Designing a nanobody against a DUF2188 protein

The starting design is a nanobody (VHH) of 123 residues, set against a DUF2188 domain-containing protein from Marinicauda pacifica. Every structure here is modelled, and every change in binding is a computed estimate, not a measurement.

Target sequence: MAQATARFVSPREDGSWDNKAANASRASSVHETQADAVEAAKTTLRNQGGGELSIQASNGQVREKVSVPGKQHARVLNQ

Starting design: QVQLVETGGGLVQAGGSLRLSCAASGSTSSILIIGWFRQAPGKEREFVATISWRSGRTYYADSVKGRFTISRDNGKNMVYLQMHSLKPEDTAIYYCAAKAYIPGSPYRVQDYWGQGTQVTVSS

Predicted complex (target, then binder):
């Protein structure tokens, strides 16, 4: 069963972008652009077995939600 | 480590102009974004303007758009805030601030602050 992991890509007022877990108060990483934060968040989610990424616009509204599949190296169910 | 030193504050009449300078030194290659915040007496510190270190993209608080311009000197570690059409409401201590990556901890950041420079706009 895939984990229900959720991450946000969120803007800061100063123009930087956070990649953070939904329940975290501190960002896992901070980036110059939304695109860089999105790629970091996707990499994190892939390594964690997948999850949902919520991407905020500059005004703080969630613009997009993306389901990110995990990068599993083995699947026991079909072997 | 990043050190930031502000200059250029002073007293100016409403409608006037002033230019603030911030000299950055130390580990300046680690800077992600740099700019200005301000704090008026009895108020919380507020964002004014920033510029992205690598790309040069600029960001402004709504209250200063069209009146303030942030810029960076090519080949130098200097950041400028050109202020026009100043209002008494712009009176504050202006802080240069930088967000920089922590050595050995990529994408983790630390904020650095200057000592601040006073801007007073008389009516």

Numbering runs sequentially along each chain and follows no antibody scheme. The nanobody sits across two stretches of the target, Arg12 to Ser16 and Ser29 to Glu32. Each runs between strand and loop, and the loops carry the acidic Glu13, Asp14 and Glu32.

On the first stretch, the binder's Lys99 in CDR3 forms a salt bridge with Asp14, with Ile33, Phe47, Thr50 and Tyr59 packed nearby. On the second, the binder's Arg54 and Ser55 in CDR2 bond to Glu32, while Leu32, Tyr101, Tyr107 and Val109 gather around Val30. Each step mutates the current lead, the best design so far, and is compared with it. All mutations are in the binder.

Q: What's the likely effect of Y107R?

A: Likely a loss in binding. In CDR3, Tyr107 packs against the target's Ser29 and His31 and makes a backbone hydrogen bond with Val30. Arginine keeps that bond and the Ser29 contact but lets go of His31. It seems to give up the ring's packing without finding a partner for its charge. The starting design remains the lead.

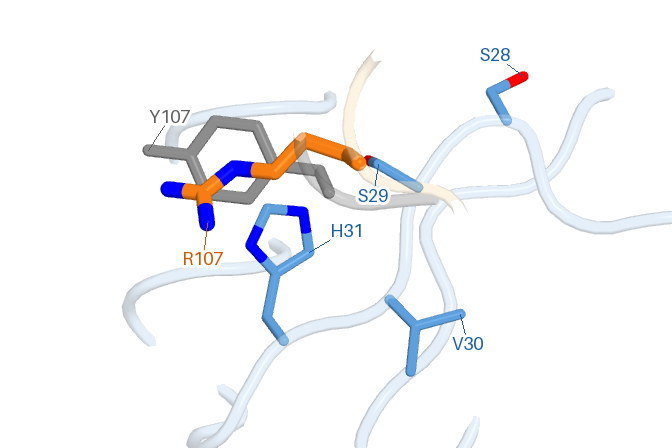
Y107R beside the target's Ser29, Val30 and His31, with the old side chain in gray, the new one in orange and target residues in blue. Each close-up shows one of several predicted models, with close polar atoms joined by dashes; some don't hold up in repeat predictions, and the text doesn't count them.

Q: Does binding get worse or better with T50K and K99I together?

A: Much worse, most likely, and the pair is dropped. Thr50 in CDR2 hydrogen-bonds to the backbone of the target's Asp14, while Lys99 pairs with that residue's charge. The variant has no reliable modelled placement. A long lysine may crowd the site, and isoleucine cannot form a salt bridge, but this step cannot separate the two effects.

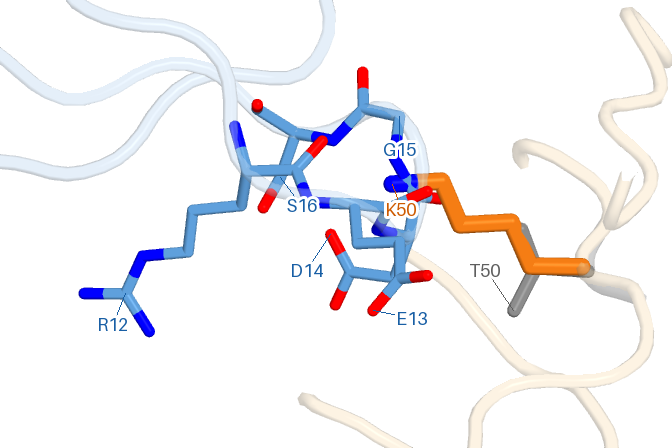
T50K near the target's Glu13, Asp14 and Gly15, with the variant overlaid on the earlier design's pose.

Q: Do S55H and V109R undermine what the current lead already does well?

A: Yes, they are predicted to undermine it badly, so neither is kept. Ser55 hydrogen-bonds to the target's Glu32, and Val109 in CDR3 rests on Val30. Both give way to larger polar residues, and the complex becomes too uncertain to read contacts from. Crowding at either position could be responsible.

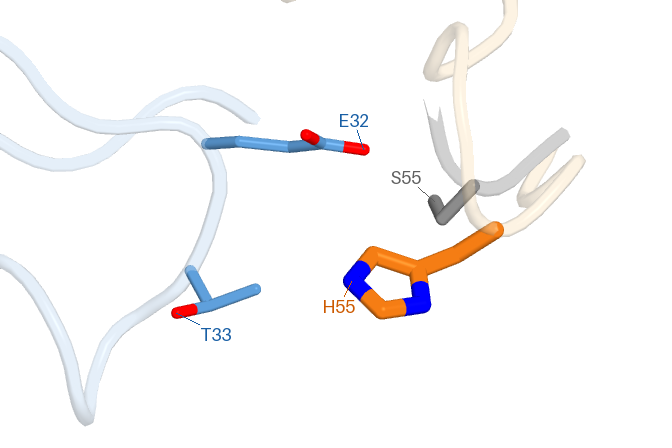
S55H beside the target's Glu32 and Thr33.

Q: Say we engineer K99Q into the binder. Gain, loss, or no real change in binding?

A: A large predicted loss. Besides bridging to the target's Asp14, Lys99 packs on Ser16 and lies close to the positive Arg12. Neutral glutamine should remove any repulsion from Arg12, but it also gives up the salt bridge, and no convincing binding arrangement emerges. Lysine appears to contribute more than it costs, and it stays.

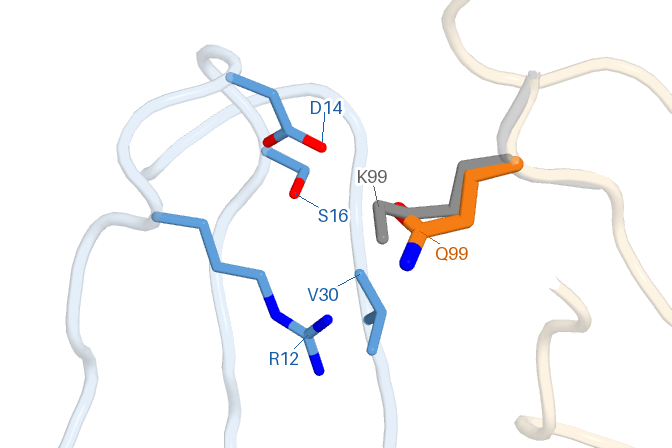
K99Q among the target's Arg12, Asp14, Ser16 and Val30, with the variant overlaid on the earlier design's pose.

Q: Would the R54Y variant be preferred over the current lead for engaging the target?

A: No, the lead is expected to bind better and keeps its place. Arg54 in CDR2 forms a salt bridge with the target's Glu32, whereas tyrosine only grazes that residue. The likely explanation is that an uncharged ring is a poor substitute for a positive group beside a carboxylate.

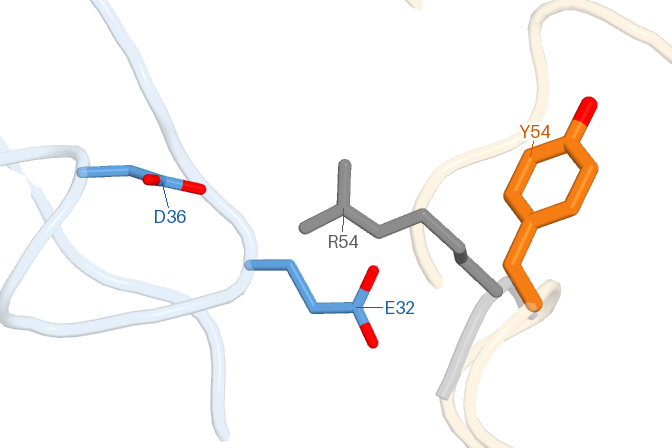
R54Y near the target's Glu32 and Asp36.

Q: Is complex formation favoured or disfavoured by I33L with Y101L?

A: Disfavoured, according to the prediction, and both are set aside. In CDR1, Ile33 packs on the target's Asp14 and Gly15, and leucine shifts that contact to Gly15 and Ser16. In CDR3, Tyr101 hydrogen-bonds to the backbone of Val30, while leucine, with no hydroxyl, makes no lasting contact. The binder's Leu32 also loses touch with the target's Glu32. The missing hydrogen bond is a plausible cause, though neither mutation is tested alone.

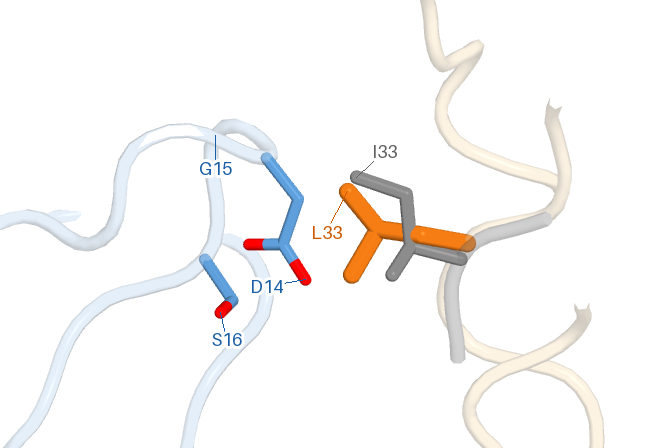
I33L against the target's Asp14, Gly15 and Ser16.

Q: What's the likely effect of combining L32Y and Y59F?

A: Likely a large loss in binding, which leaves the lead unchanged. The binder's Leu32 in CDR1 lies against the target's Val30, His31 and Glu32, and Tyr59 in CDR2 packs on Gly15. The variant cannot be placed on the target with confidence. A tyrosine may be too bulky at position 32, but the hydroxyl removed at 59 could also matter.

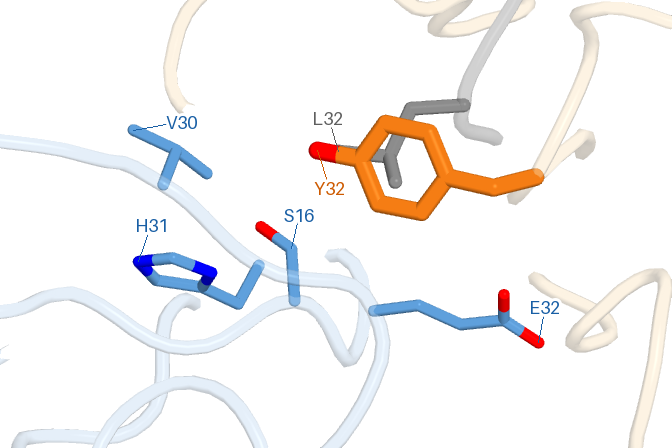
L32Y beside the target's Val30, His31 and Glu32.

Q: Does binding get worse or better with the K99L variant?

A: Far worse, most likely, so Lys99 stays again. Leucine offers hydrocarbon for packing but nothing to pair with the target's Asp14, and its modelled complex is unreliable. Together with the glutamine result, this suggests that neither a neutral polar group nor a greasy one can do lysine's job.

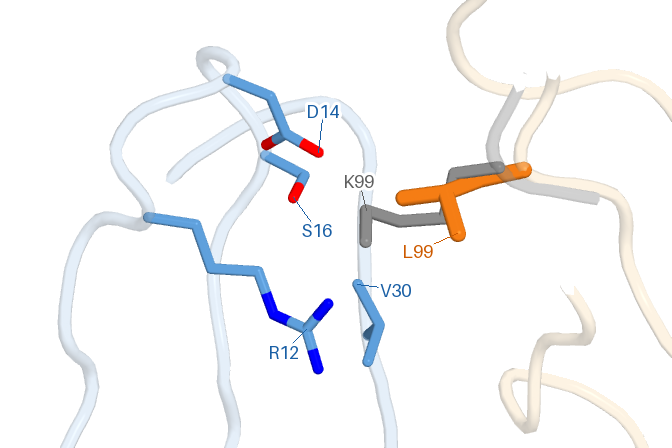
K99L among the target's Arg12, Asp14, Ser16 and Val30.

Q: Do K99R and Y107L undermine the current lead's hold on the target?

A: Yes, severely, in the prediction, and neither is carried forward. Arginine preserves the charge facing the target's Asp14 but changes its shape and reach. Leucine removes the ring that lay against Ser29 and His31. With no trustworthy structure for the pair, this step alone cannot apportion the loss.

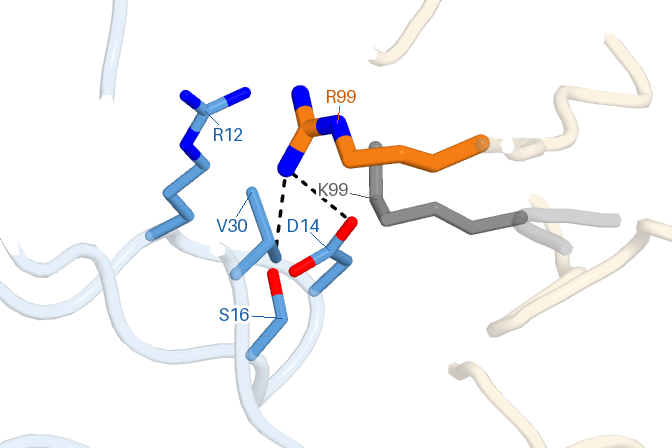
K99R near the target's Arg12, Asp14, Ser16 and Val30.

Q: Say we put L32A into the binder. Gain, loss, or no real change?

A: A predicted gain, and this variant becomes the current lead. Where leucine touched the target's Val30, His31 and Glu32, alanine touches only Glu32, and the surrounding contacts rearrange. The binder's Ile33 moves from Asp14 and Gly15 to Ser16, Tyr59 reaches Asp14, Lys99 reaches Val30, and Ser52 leaves Glu32.

In this new lead, Tyr101 hydrogen-bonds to the target's Glu32 and the backbone of Tyr107 bonds to His31. The inference is that a smaller side chain lets the loops settle into a better fit, even though the mutated residue itself touches less.

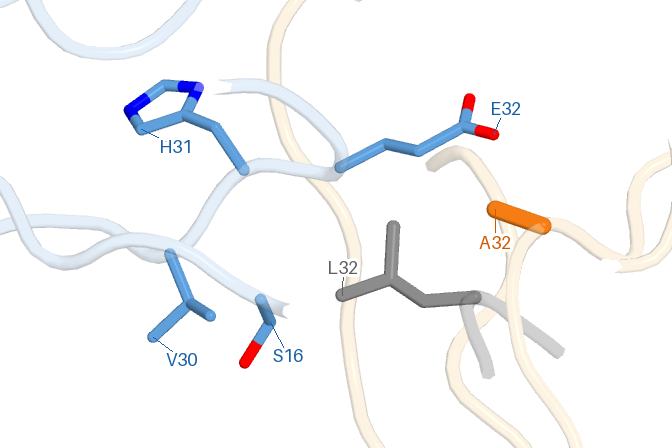
L32A beside the target's Val30, His31 and Glu32.

Q: Would a variant with Y101W and Y107F be preferred over the current lead?

A: No, the lead is expected to bind far better, and both tyrosines stay. Tryptophan is bulkier than Tyr101 and lacks the hydroxyl suited to bonding with the target's Glu32. Phenylalanine could in principle keep the backbone bond from 107 to His31. That makes position 101 a reasonable suspect, but the mutations come together and the variant's placement is too doubtful to check.

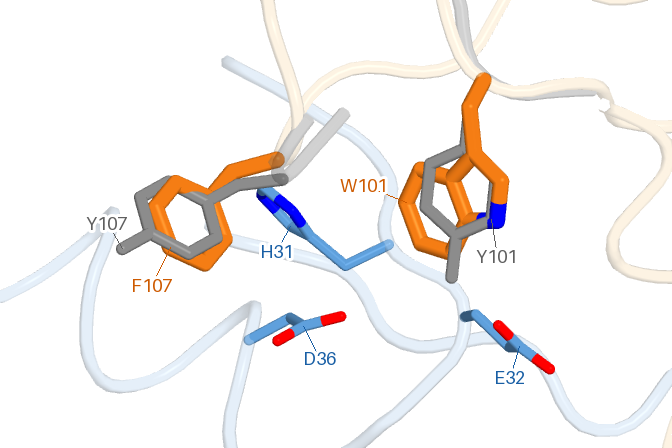
Y107F and Y101W near the target's His31, Glu32 and Asp36, with the variant overlaid on the earlier design's pose.

Q: Is complex formation favoured or disfavoured by T50S with Y107K?

A: Favoured, in the model, and both pass into the lead. Ser50 keeps threonine's packing and its hydrogen bond to the backbone of the target's Asp14. Lys107 keeps the backbone bond to His31 and adds packing and a salt bridge with Asp36, on a target helix.

That new charge pair is an attractive explanation, although T50S may share the credit. Arginine at 107 made no such bridge earlier, but it was tried before L32A rearranged the interface, so either the side chain or its setting could account for the difference.

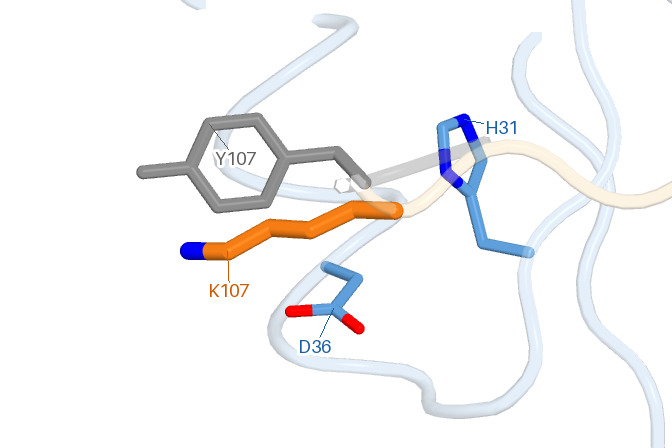
Y107K with the target's His31 and Asp36.

Q: What's the likely effect of K99R on its own?

A: Likely a steep loss in binding, and the lead stands. Lys99 now packs on the target's Ser16 and Val30 while bridging to Asp14. Arginine has the same charge, yet yields no dependable complex. Charge alone therefore seems insufficient: the broad guanidinium group may fit poorly here, or come too near the target's Arg12.

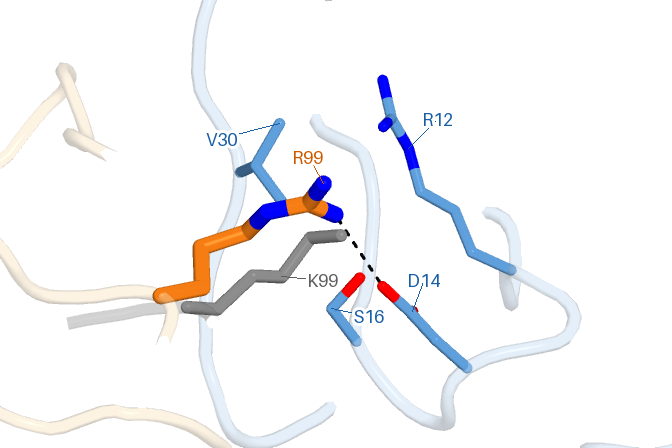
K99R among the target's Arg12, Asp14, Ser16 and Val30.

Q: Does binding get worse or better with S50A and R108G?

A: Much worse, most likely, and the pair is discarded. Alanine removes the hydroxyl of Ser50, which hydrogen-bonds to the backbone of the target's Asp14. Glycine removes the side chain of Arg108, by now resting on Ser29, and may loosen CDR3. Either could explain why the variant finds no clear position on the target.

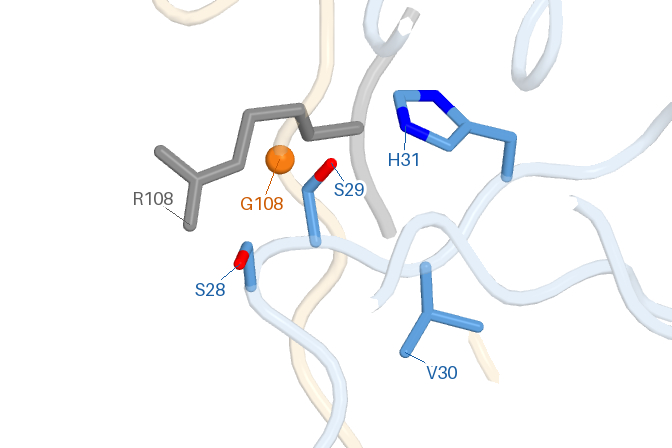
R108G near the target's Ser29, Val30 and His31, with the variant overlaid on the earlier design's pose.

Q: Do S52K and R108S undermine what the current lead already does well?

A: No, they are predicted to build on it, and both are adopted. Ser52 in CDR2 has no steady contact, whereas lysine hydrogen-bonds to the backbone of the target's Gly15 and Glu32 and packs on Gly15. Ser108 trades arginine's packing on Ser29 for a light brush with Ser29, Val30 and His31. The binder's Ile33 also gains contact with Glu32.

Lysine's long reach appears to tie the two target stretches together, though its effect is not isolated. The result also suggests that position 108 can do without arginine.

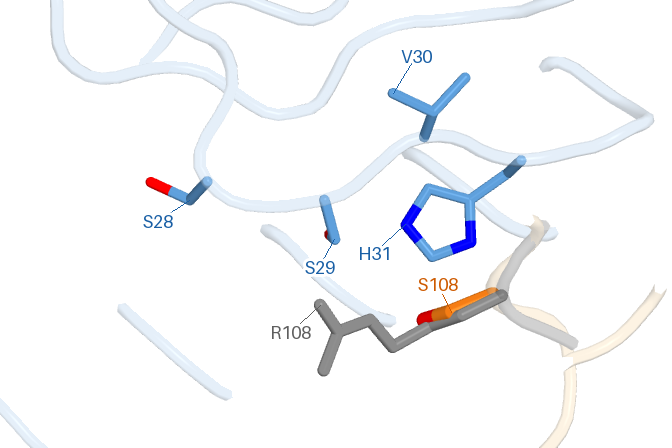
R108S beside the target's Ser29, Val30 and His31.

Q: Say we engineer in Y101Q and S108D. Gain, loss, or no real change in binding?

A: A large computed loss, so neither is kept. Glutamine can form hydrogen bonds but lacks the ring and reach of Tyr101, which packs on and bonds to the target's Glu32. Aspartate at 108 brings negative charge toward a surface that already carries Glu32 and Asp36. Both are plausible liabilities, and the modelled complex is too uncertain to distinguish them.

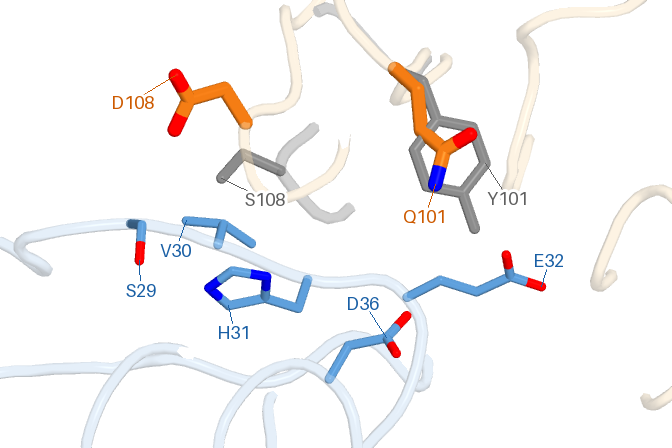
S108D and Y101Q near the target's Ser29, His31, Glu32 and Asp36, with the variant overlaid on the earlier design's pose.

The best design overall carries L32A, T50S, S52K, Y107K and R108S. It is predicted to bind far better than the start, with a confidently modelled interface.

Final design: QVQLVETGGGLVQAGGSLRLSCAASGSTSSIAIIGWFRQAPGKEREFVASIKWRSGRTYYADSVKGRFTISRDNGKNMVYLQMHSLKPEDTAIYYCAAKAYIPGSPKSVQDYWGQGTQVTVSS

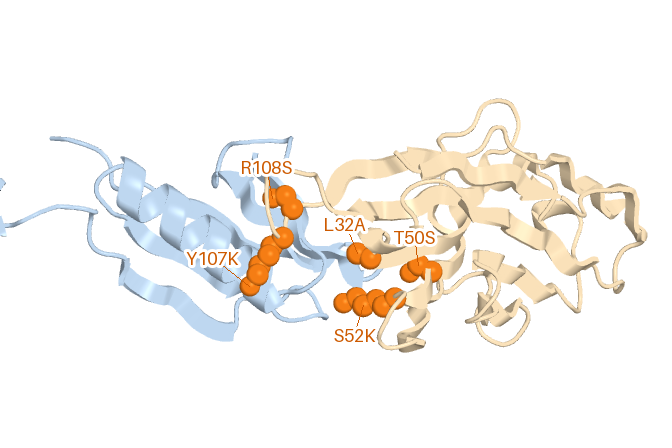
The whole final complex, with the target in pale blue, the binder in pale orange and side chains that differ from the start as orange spheres.

Against this target, the predictions favour well-placed lysines: Lys99 paired with the target's Asp14, Lys107 reaching Asp36, and Lys52 bonding to the backbone of Gly15 and Glu32. The evidence is firmest at 99, where glutamine, leucine and arginine each bring a large predicted loss.

Around these, the models favour a small residue at binder position 32, a small hydroxyl-bearing one at 50 for the Asp14 backbone, and tyrosine at 101 for Glu32. The binder's Ile33, Phe47 and Tyr59 supply packing along Glu13 to Ser16, while the backbones of Lys107 and Val109 bond to the target's His31 and Val30.

Above all, the predictions argue against replacing Lys99. They also disfavour tyrosine at 54, at least in the starting design. Evidence from paired mutations only adds caution about bulk at 32, 50, 55 and 109, replacing Tyr101, and glycine or aspartate at 108.